# Side-chain changes in a minibinder for a putative pterin-4-alpha-carbinolamine dehydratase

The target is a putative pterin-4-alpha-carbinolamine dehydratase from Pseudomonadota.

Target sequence: MSTEELRKASCQPLKGAEHRLPADQVNALLVKLPGWTLLDDGRMIGRDYRFDGFLGALSFANALGWIAEQENHHPDLELGWGYCRVRFSTHDVGGLSRNDFICAAKADALLAS

Starting binder sequence: DKIIKELLEEAKEIVKKMPDSPQKEYLKSIISNFEYIVKYDSQELTLKIIKKGLKIIIKNLKEQMQ

A model of the two together, with the target as the first chain:
Amino acid sequence: MSTEELRKASCQPLKGAEHRLPADQVNALLVKLPGWTLLDDGRMIGRDYRFDGFLGALSFANALGWIAEQENHHPDLELGWGYCRVRFSTHDVGGLSRNDFICAAKADALLAS
Amino acid sequence: DKIIKELLEEAKEIVKKMPDSPQKEYLKSIISNFEYIVKYDSQELTLKIIKKGLKIIIKNLKEQMQ
Repeated sequence: MSTEELRKASCQPLKGAEHRLPADQVNALLVKLPGWTLLDDGRMIGRDYRFDGFLGALSFANALGWIAEQENHHPDLELGWGYCRVRFSTHDVGGLSRNDFICAAKADALLAS
Repeated sequence: DKIIKELLEEAKEIVKKMPDSPQKEYLKSIISNFEYIVKYDSQELTLKIIKKGLKIIIKNLKEQMQ
């Protein structure tokens, strides 16, 4: 899937280990999402967004929060002065699913030029 | 920014029409935060994020209310 296809996709309820992405598919998707890195022994992706001050970070967290509620797929967030650290994983598959990459692409789109 | 003012006004009007729900209260909070931030932060990146966030909210709500 291209970055544009990820951005336009909708997250789906996923149950079962068959929805866990294999490592080669994870790596192929990460190439399309510069700035995202593999974490937690390949079970999580993350990106650290930087801002000038607190209010930029807060506006980003609010917009992403709405996206997460609409997709019913939620990040772990760490928010502070000048930063928002975003982490996606899929508990129900014990690793990464396509939902993690869909939501990562949507988060990046908030900052796109 | 005239575009952000128009988006805030449109979002508020749509939210007023929503039935009472936790989602409605969450949206009211997000919109209120965006209004505050726009008053006190004129940074281009911040305004871009708020503008994109409001467009997403409006689009989602119009689709849900169809």

All structures and effects on binding are computed predictions, untested by experiment.

## Design 1

What does Ile30→Gln do in the binder's second helix?

The modelled interface deteriorates, so the starting binder remains the parent sequence. Ile30 rests against target Asn62, whereas the glutamine cannot be placed reliably. Although its neighbour is polar, this position probably suits a nonpolar side chain.

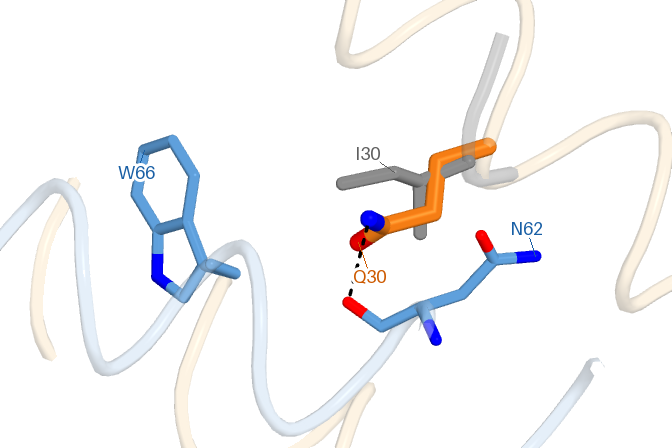
Ile30→Gln near target Asn62 and Trp66, with the old side chain gray, the new one orange and target residues blue. Throughout, dashed lines are the polar contacts of just the one model drawn; the text follows the consensus of the predictions, so the two can differ.

## Design 2

How does Lys52→Phe, in the binder's third helix, fare?

It makes the modelled interface deteriorate and is dropped. Lys52 touches target Leu110 and hydrogen-bonds to the backbone of target Ala109; the phenylalanine's position is uncertain. A flexible, charged side chain may suit the end of this target helix better than an aromatic ring.

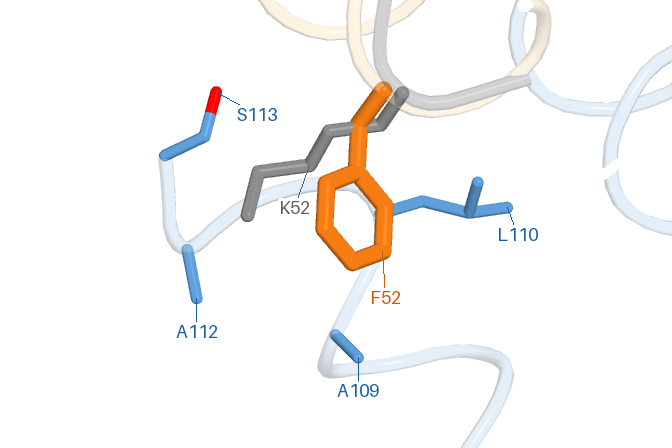
Lys52→Phe beside target Ala109, Leu110, Ala112 and Ser113.

## Design 3

What follows from Gln23→Gly + Ile30→Val + Leu45→Val?

The modelled interface deteriorates, and the parent sequence stays. Binder Gln23 meets target Trp66, Ile30 meets target Asn62, and Leu45 meets target Phe51 and Leu111. No dependable arrangement emerges for their replacements. Smaller side chains may cover less surface, and glycine can loosen a helix, but no single change can be blamed.

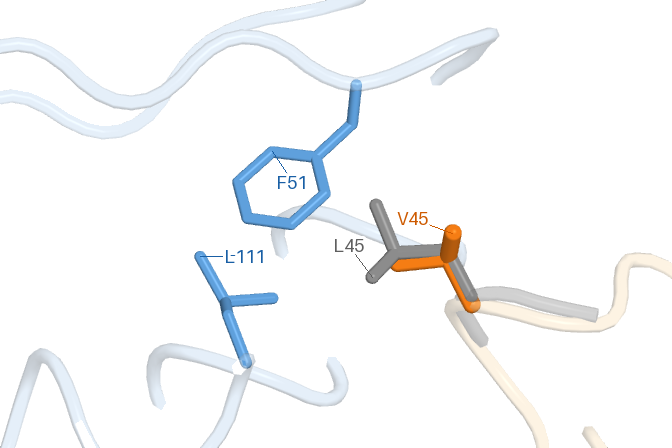
Leu45→Val with target Phe51 and Leu111.

## Design 4

What is the effect of Asp41→Met, in the loop between the binder's second and third helices?

The change is discarded because the modelled interface deteriorates. Asp41 lies against target Leu55, seemingly a natural partner for methionine, yet the new residue's placement is unresolved. Aspartate may help shape the loop; the contacts alone do not explain the result.

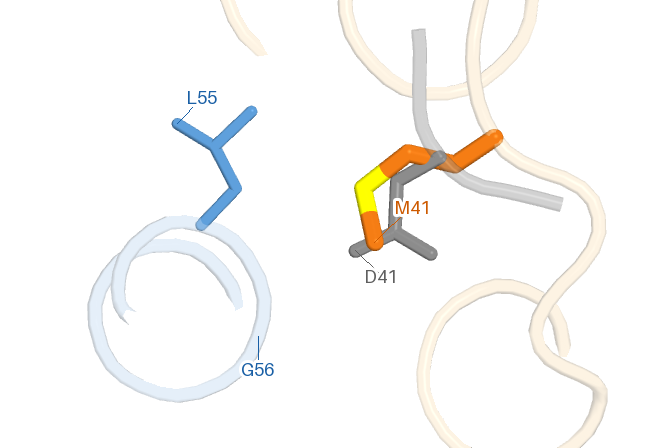
Asp41→Met near target Leu55 and Gly56.

## Design 5

How does the complex respond to Ile49→Trp in the binder's third helix?

Its modelled interface deteriorates sharply, and isoleucine stays. Ile49 nestles among target Phe51, Ser59, Phe60 and Leu111, while tryptophan has no trustworthy placement. Its large, rigid ring is probably too bulky for this mostly hydrophobic pocket.

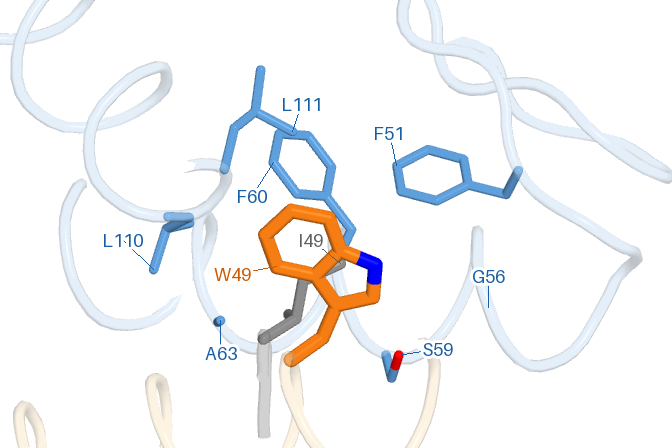
Ile49→Trp among target residues including Phe51, Ser59, Phe60 and Leu111.

## Design 6

What happens with Asn60→Asp, farther along the same helix?

The modelled interface improves greatly, and this design becomes the parent sequence. Asn60 touches target Trp66 and Gln70 and hydrogen-bonds to the tryptophan. Asp60 loses the Gln70 contact but keeps both packing and bond with Trp66. Elsewhere, binder Asn33 gains a hydrogen bond to target Asn62.

Aspartate has nearly the shape of asparagine, but its charged carboxylate is generally a stronger acceptor for an indole NH. That may anchor the helix and seat the whole binder better.

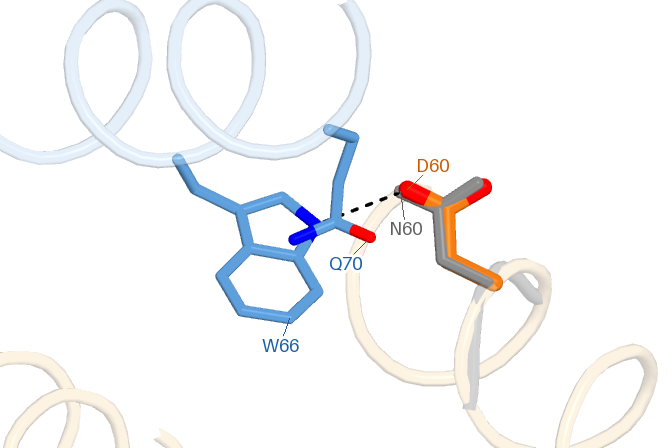
Asn60→Asp beside target Trp66 and Gln70.

## Design 7

Where does Leu27→Ala + Leu45→Phe + Ile56→His lead?

The modelled interface deteriorates markedly, so none of these is kept. The replacements retain their partners: target Trp66 for Ala27, target Phe51 and Leu111 for Phe45, and target Ile67 for His56.

Binder Gln23 gains a hydrogen bond to target Gln70, but Asn33 loses its bond to target Asn62, Tyr36 leaves target Leu55, and Ile37 leaves target Leu58. Together, the changes may shift how the second helix sits.

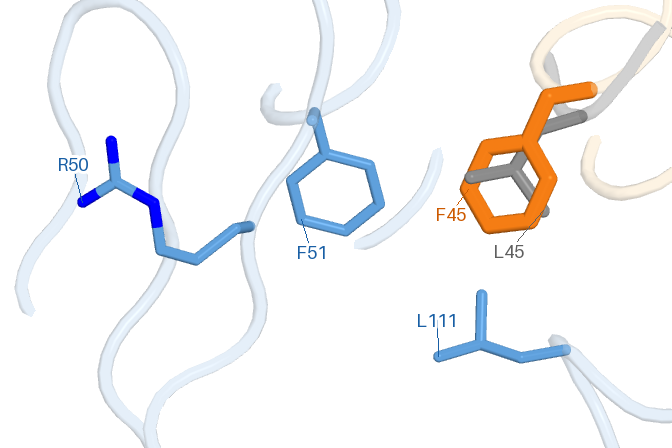
Leu45→Phe with target Arg50, Phe51 and Leu111.

## Design 8

How does Gln23→Lys + Tyr26→Met + Gln43→Lys compare with the parent sequence?

The modelled interface improves, and all three changes carry forward. In the binder's second helix, Lys23 still meets target Trp66. Met26 keeps the tyrosine's contacts with target Trp66 and Glu69, without its hydrogen bond to the backbone of target Gly65. In the binder's loop, Lys43 stays against target Asp52 but loses the bond to its backbone. Binder Asn33 now also presses against target Asn62.

The lysines may complement the target's acidic Glu69 and Asp52, though the individual contributions cannot be separated.

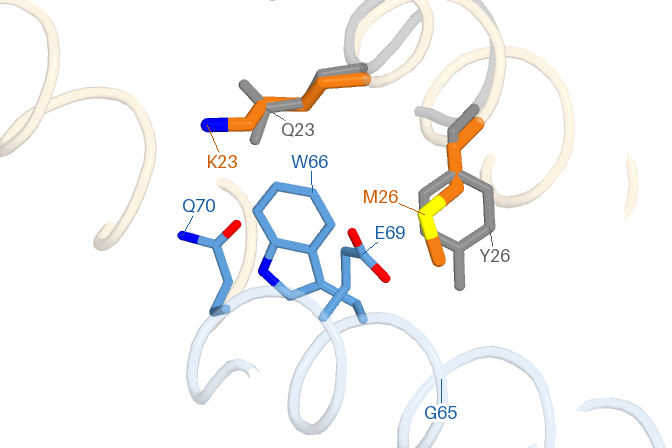
Gln23→Lys + Tyr26→Met near target Gly65, Trp66, Glu69 and Gln70.

## Design 9

What does Lys51→Arg do in the binder's third helix?

The modelled interface is essentially unchanged, and lysine stays. Both side chains are positive, and neither consistently reaches the target. Binder Lys52 loses its hydrogen bond to the backbone of target Ala109 at no evident cost.

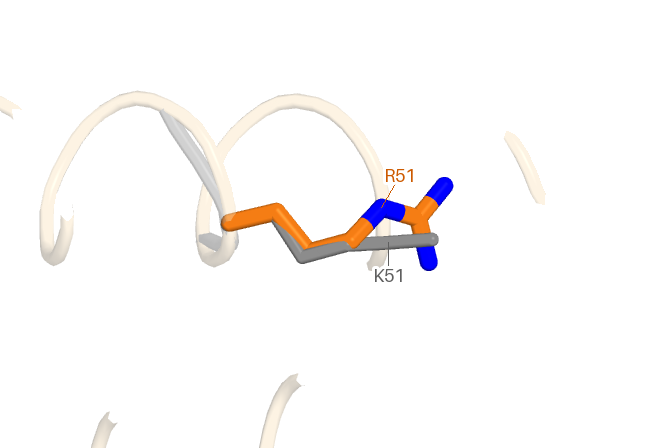
Lys51→Arg, with no target residue close enough to draw.

## Design 10

How does Lys48→Gln, a turn earlier in that helix, fare?

It leaves the modelled interface about as it was and is not adopted. Lys48 hydrogen-bonds to the backbone of target Leu111, whereas Gln48 only grazes target Leu111 and Ser113. Binder Lys52 again loses its bond to target Ala109. These peripheral bonds may add little because water can replace them.

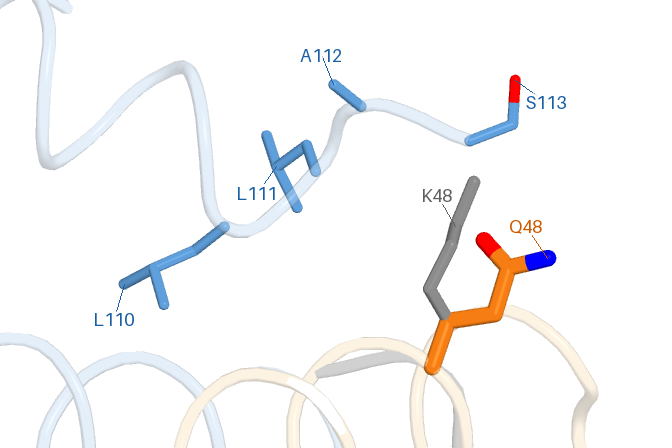
Lys48→Gln beside target Leu110, Leu111, Ala112 and Ser113.

## Design 11

What comes of Lys16→Ala in the binder's first helix?

The modelled interface holds level, so the parent sequence stands. Neither residue has a lasting contact with the target. The bond from binder Lys52 to target Ala109 disappears here too, further suggesting that it is dispensable.

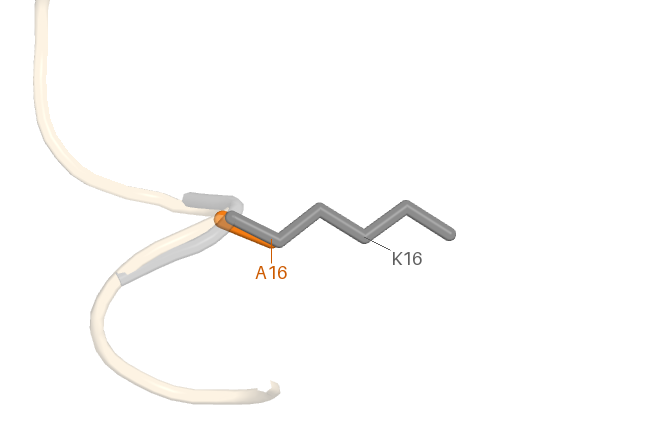
Lys16→Ala, with no target residue near enough to show.

## Design 12

What is the result of Lys5→Glu + Glu6→Ala + Lys48→Gln?

There is no appreciable change in the modelled interface, and the design is set aside. Positions 5 and 6, in the binder's first helix, make no persistent target contact before or after. Gln48 retains the lysine's hydrogen bond to the backbone of target Leu111 and also bonds to that of target Ala112. Either side chain can apparently serve as a donor.

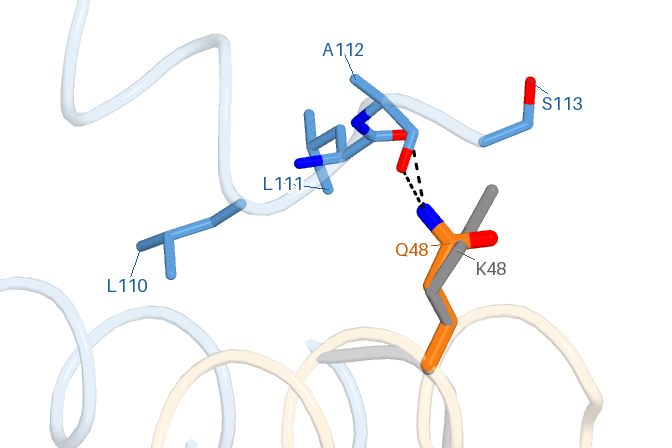
Lys48→Gln with target Leu110 through Ser113.

## Design 13

How does Gln64→Met, near the end of the binder's third helix, turn out?

The modelled interface improves, giving a new parent sequence. Both residues merely brush target Gln70. Binder Lys23 gains a hydrogen bond to that glutamine, and Met26 gains contact with target Gly65. Meanwhile, binder Lys52 loses its bond to target Ala109, and Leu61 parts from target Trp66. The benefit may be indirect, since the contacts at position 64 do not explain it.

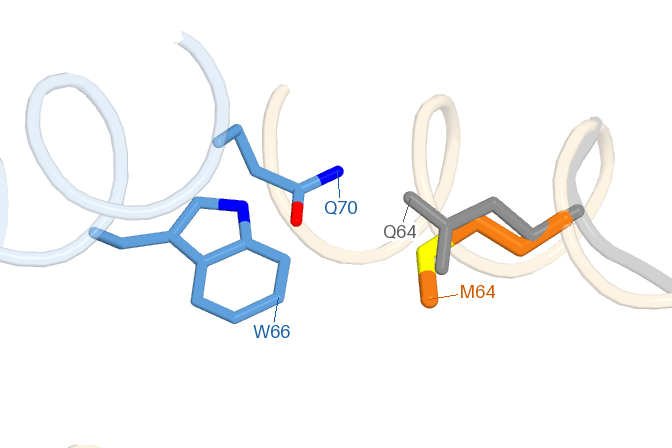
Gln64→Met near target Trp66 and Gln70.

## Design 14

What does Lys16→Ala do in this parent sequence?

The modelled interface stays much the same, and lysine is retained. Neither side chain steadily engages the target, consistent with a position outside the binding face.

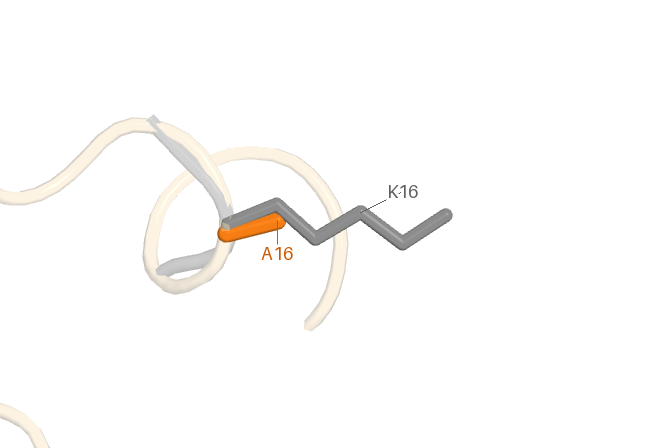
Lys16→Ala, with no target residue within drawing distance.

## Design 15

What happens when Leu45→Val is made alone?

The modelled interface is little altered, so leucine stays. Leu45 reaches target Phe51 and Leu111, the shorter valine only Phe51. Binder Lys48 now leans on target Leu111, and Lys52 regains its bond to the backbone of target Ala109, perhaps compensating. This hints that the other changes mattered in design 3, although its parent sequence differs.

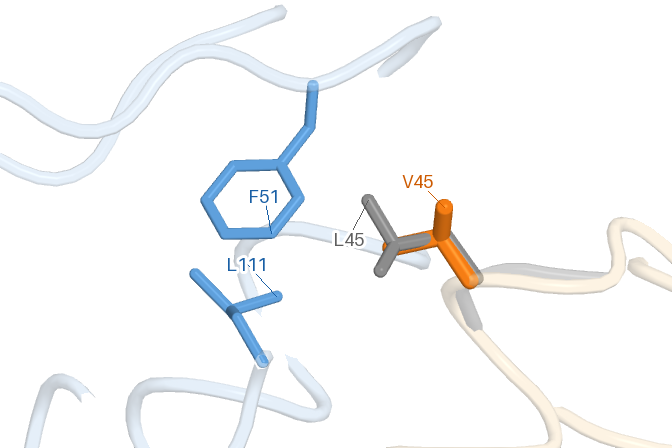
Leu45→Val beside target Phe51 and Leu111.

## Design 16

How does the binder fare with Pro22→Gly + Ser32→Gly + Lys48→Gln?

Its modelled interface neither improves nor deteriorates noticeably, and the parent sequence remains. Positions 22 and 32, in the binder's second helix, lack stable target contacts in either version. Lys48 bonds to the backbone of target Leu111 and touches target Ala112, while Gln48 bonds to both backbones, seemingly an even exchange.

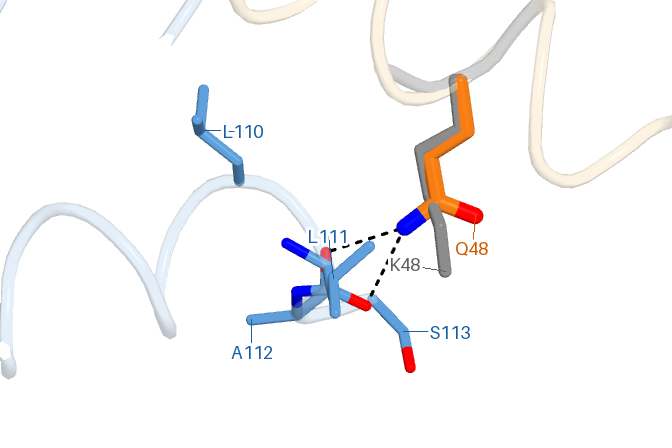
Lys48→Gln near target Leu110, Leu111, Ala112 and Ser113.

## Design 17

What follows from Tyr36→Val in the binder's second helix?

The modelled interface deteriorates severely, and tyrosine is kept. Tyr36 lies against target Leu55, whereas valine makes no sustained target contact. Binder Asn33 also loses its packing against target Asn62. Valine is probably too short to cover the leucine, and its branched shape is less suited to a helix.

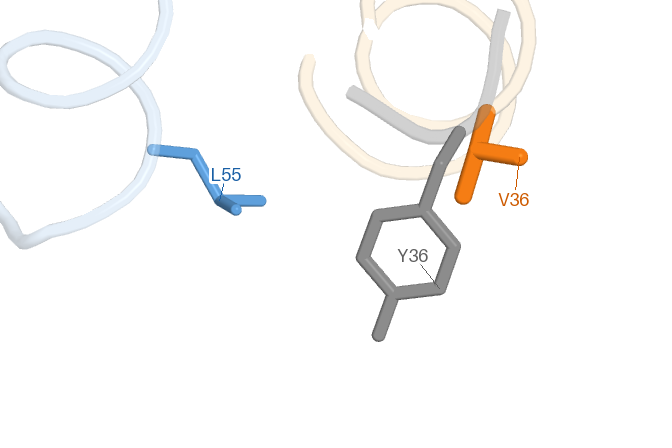
Tyr36→Val beside target Leu55.

## What this target wants from a binder

Design 13 is the best overall, with a modelled interface greatly improved from the start. It carries Gln23→Lys + Tyr26→Met + Gln43→Lys + Asn60→Asp + Gln64→Met.

Final binder sequence: DKIIKELLEEAKEIVKKMPDSPKKEMLKSIISNFEYIVKYDSKELTLKIIKKGLKIIIKDLKEMMQ

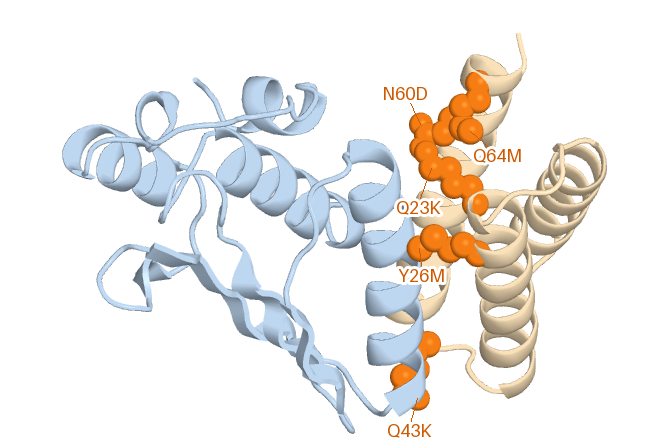
The final complex, with the target pale blue, the binder pale orange and side chains that differ from the start as orange spheres.

The predictions favor a largely hydrophobic face on the binder's second and third helices. Binder Ile49 fits among target Phe51, Phe60 and Leu111; Tyr36 and Ile37 cover target Leu55; and Phe34 lies across target Ser59, Asn62 and Ala63. Binder Met26, Leu27, Ile30 and Ile57 surround target Trp66.

They also favor well-placed polar groups, above all binder Asp60 bonded to target Trp66, accompanied by binder Asn33 at target Asn62. Binder Lys23, Met26 and Lys43 are favored as a set, and Met64 for unclear reasons.

The models argue against tryptophan's bulk at binder position 49, a short valine at 36, polar glutamine at 30, and hydrophobic replacements for Asp41 or Lys52. Jointly shrinking positions 23, 30 and 45, or jointly reshaping 27, 45 and 56, also fares poorly. Valine at 45, glutamine at 48 and the tested changes away from the interface make little difference to predicted binding.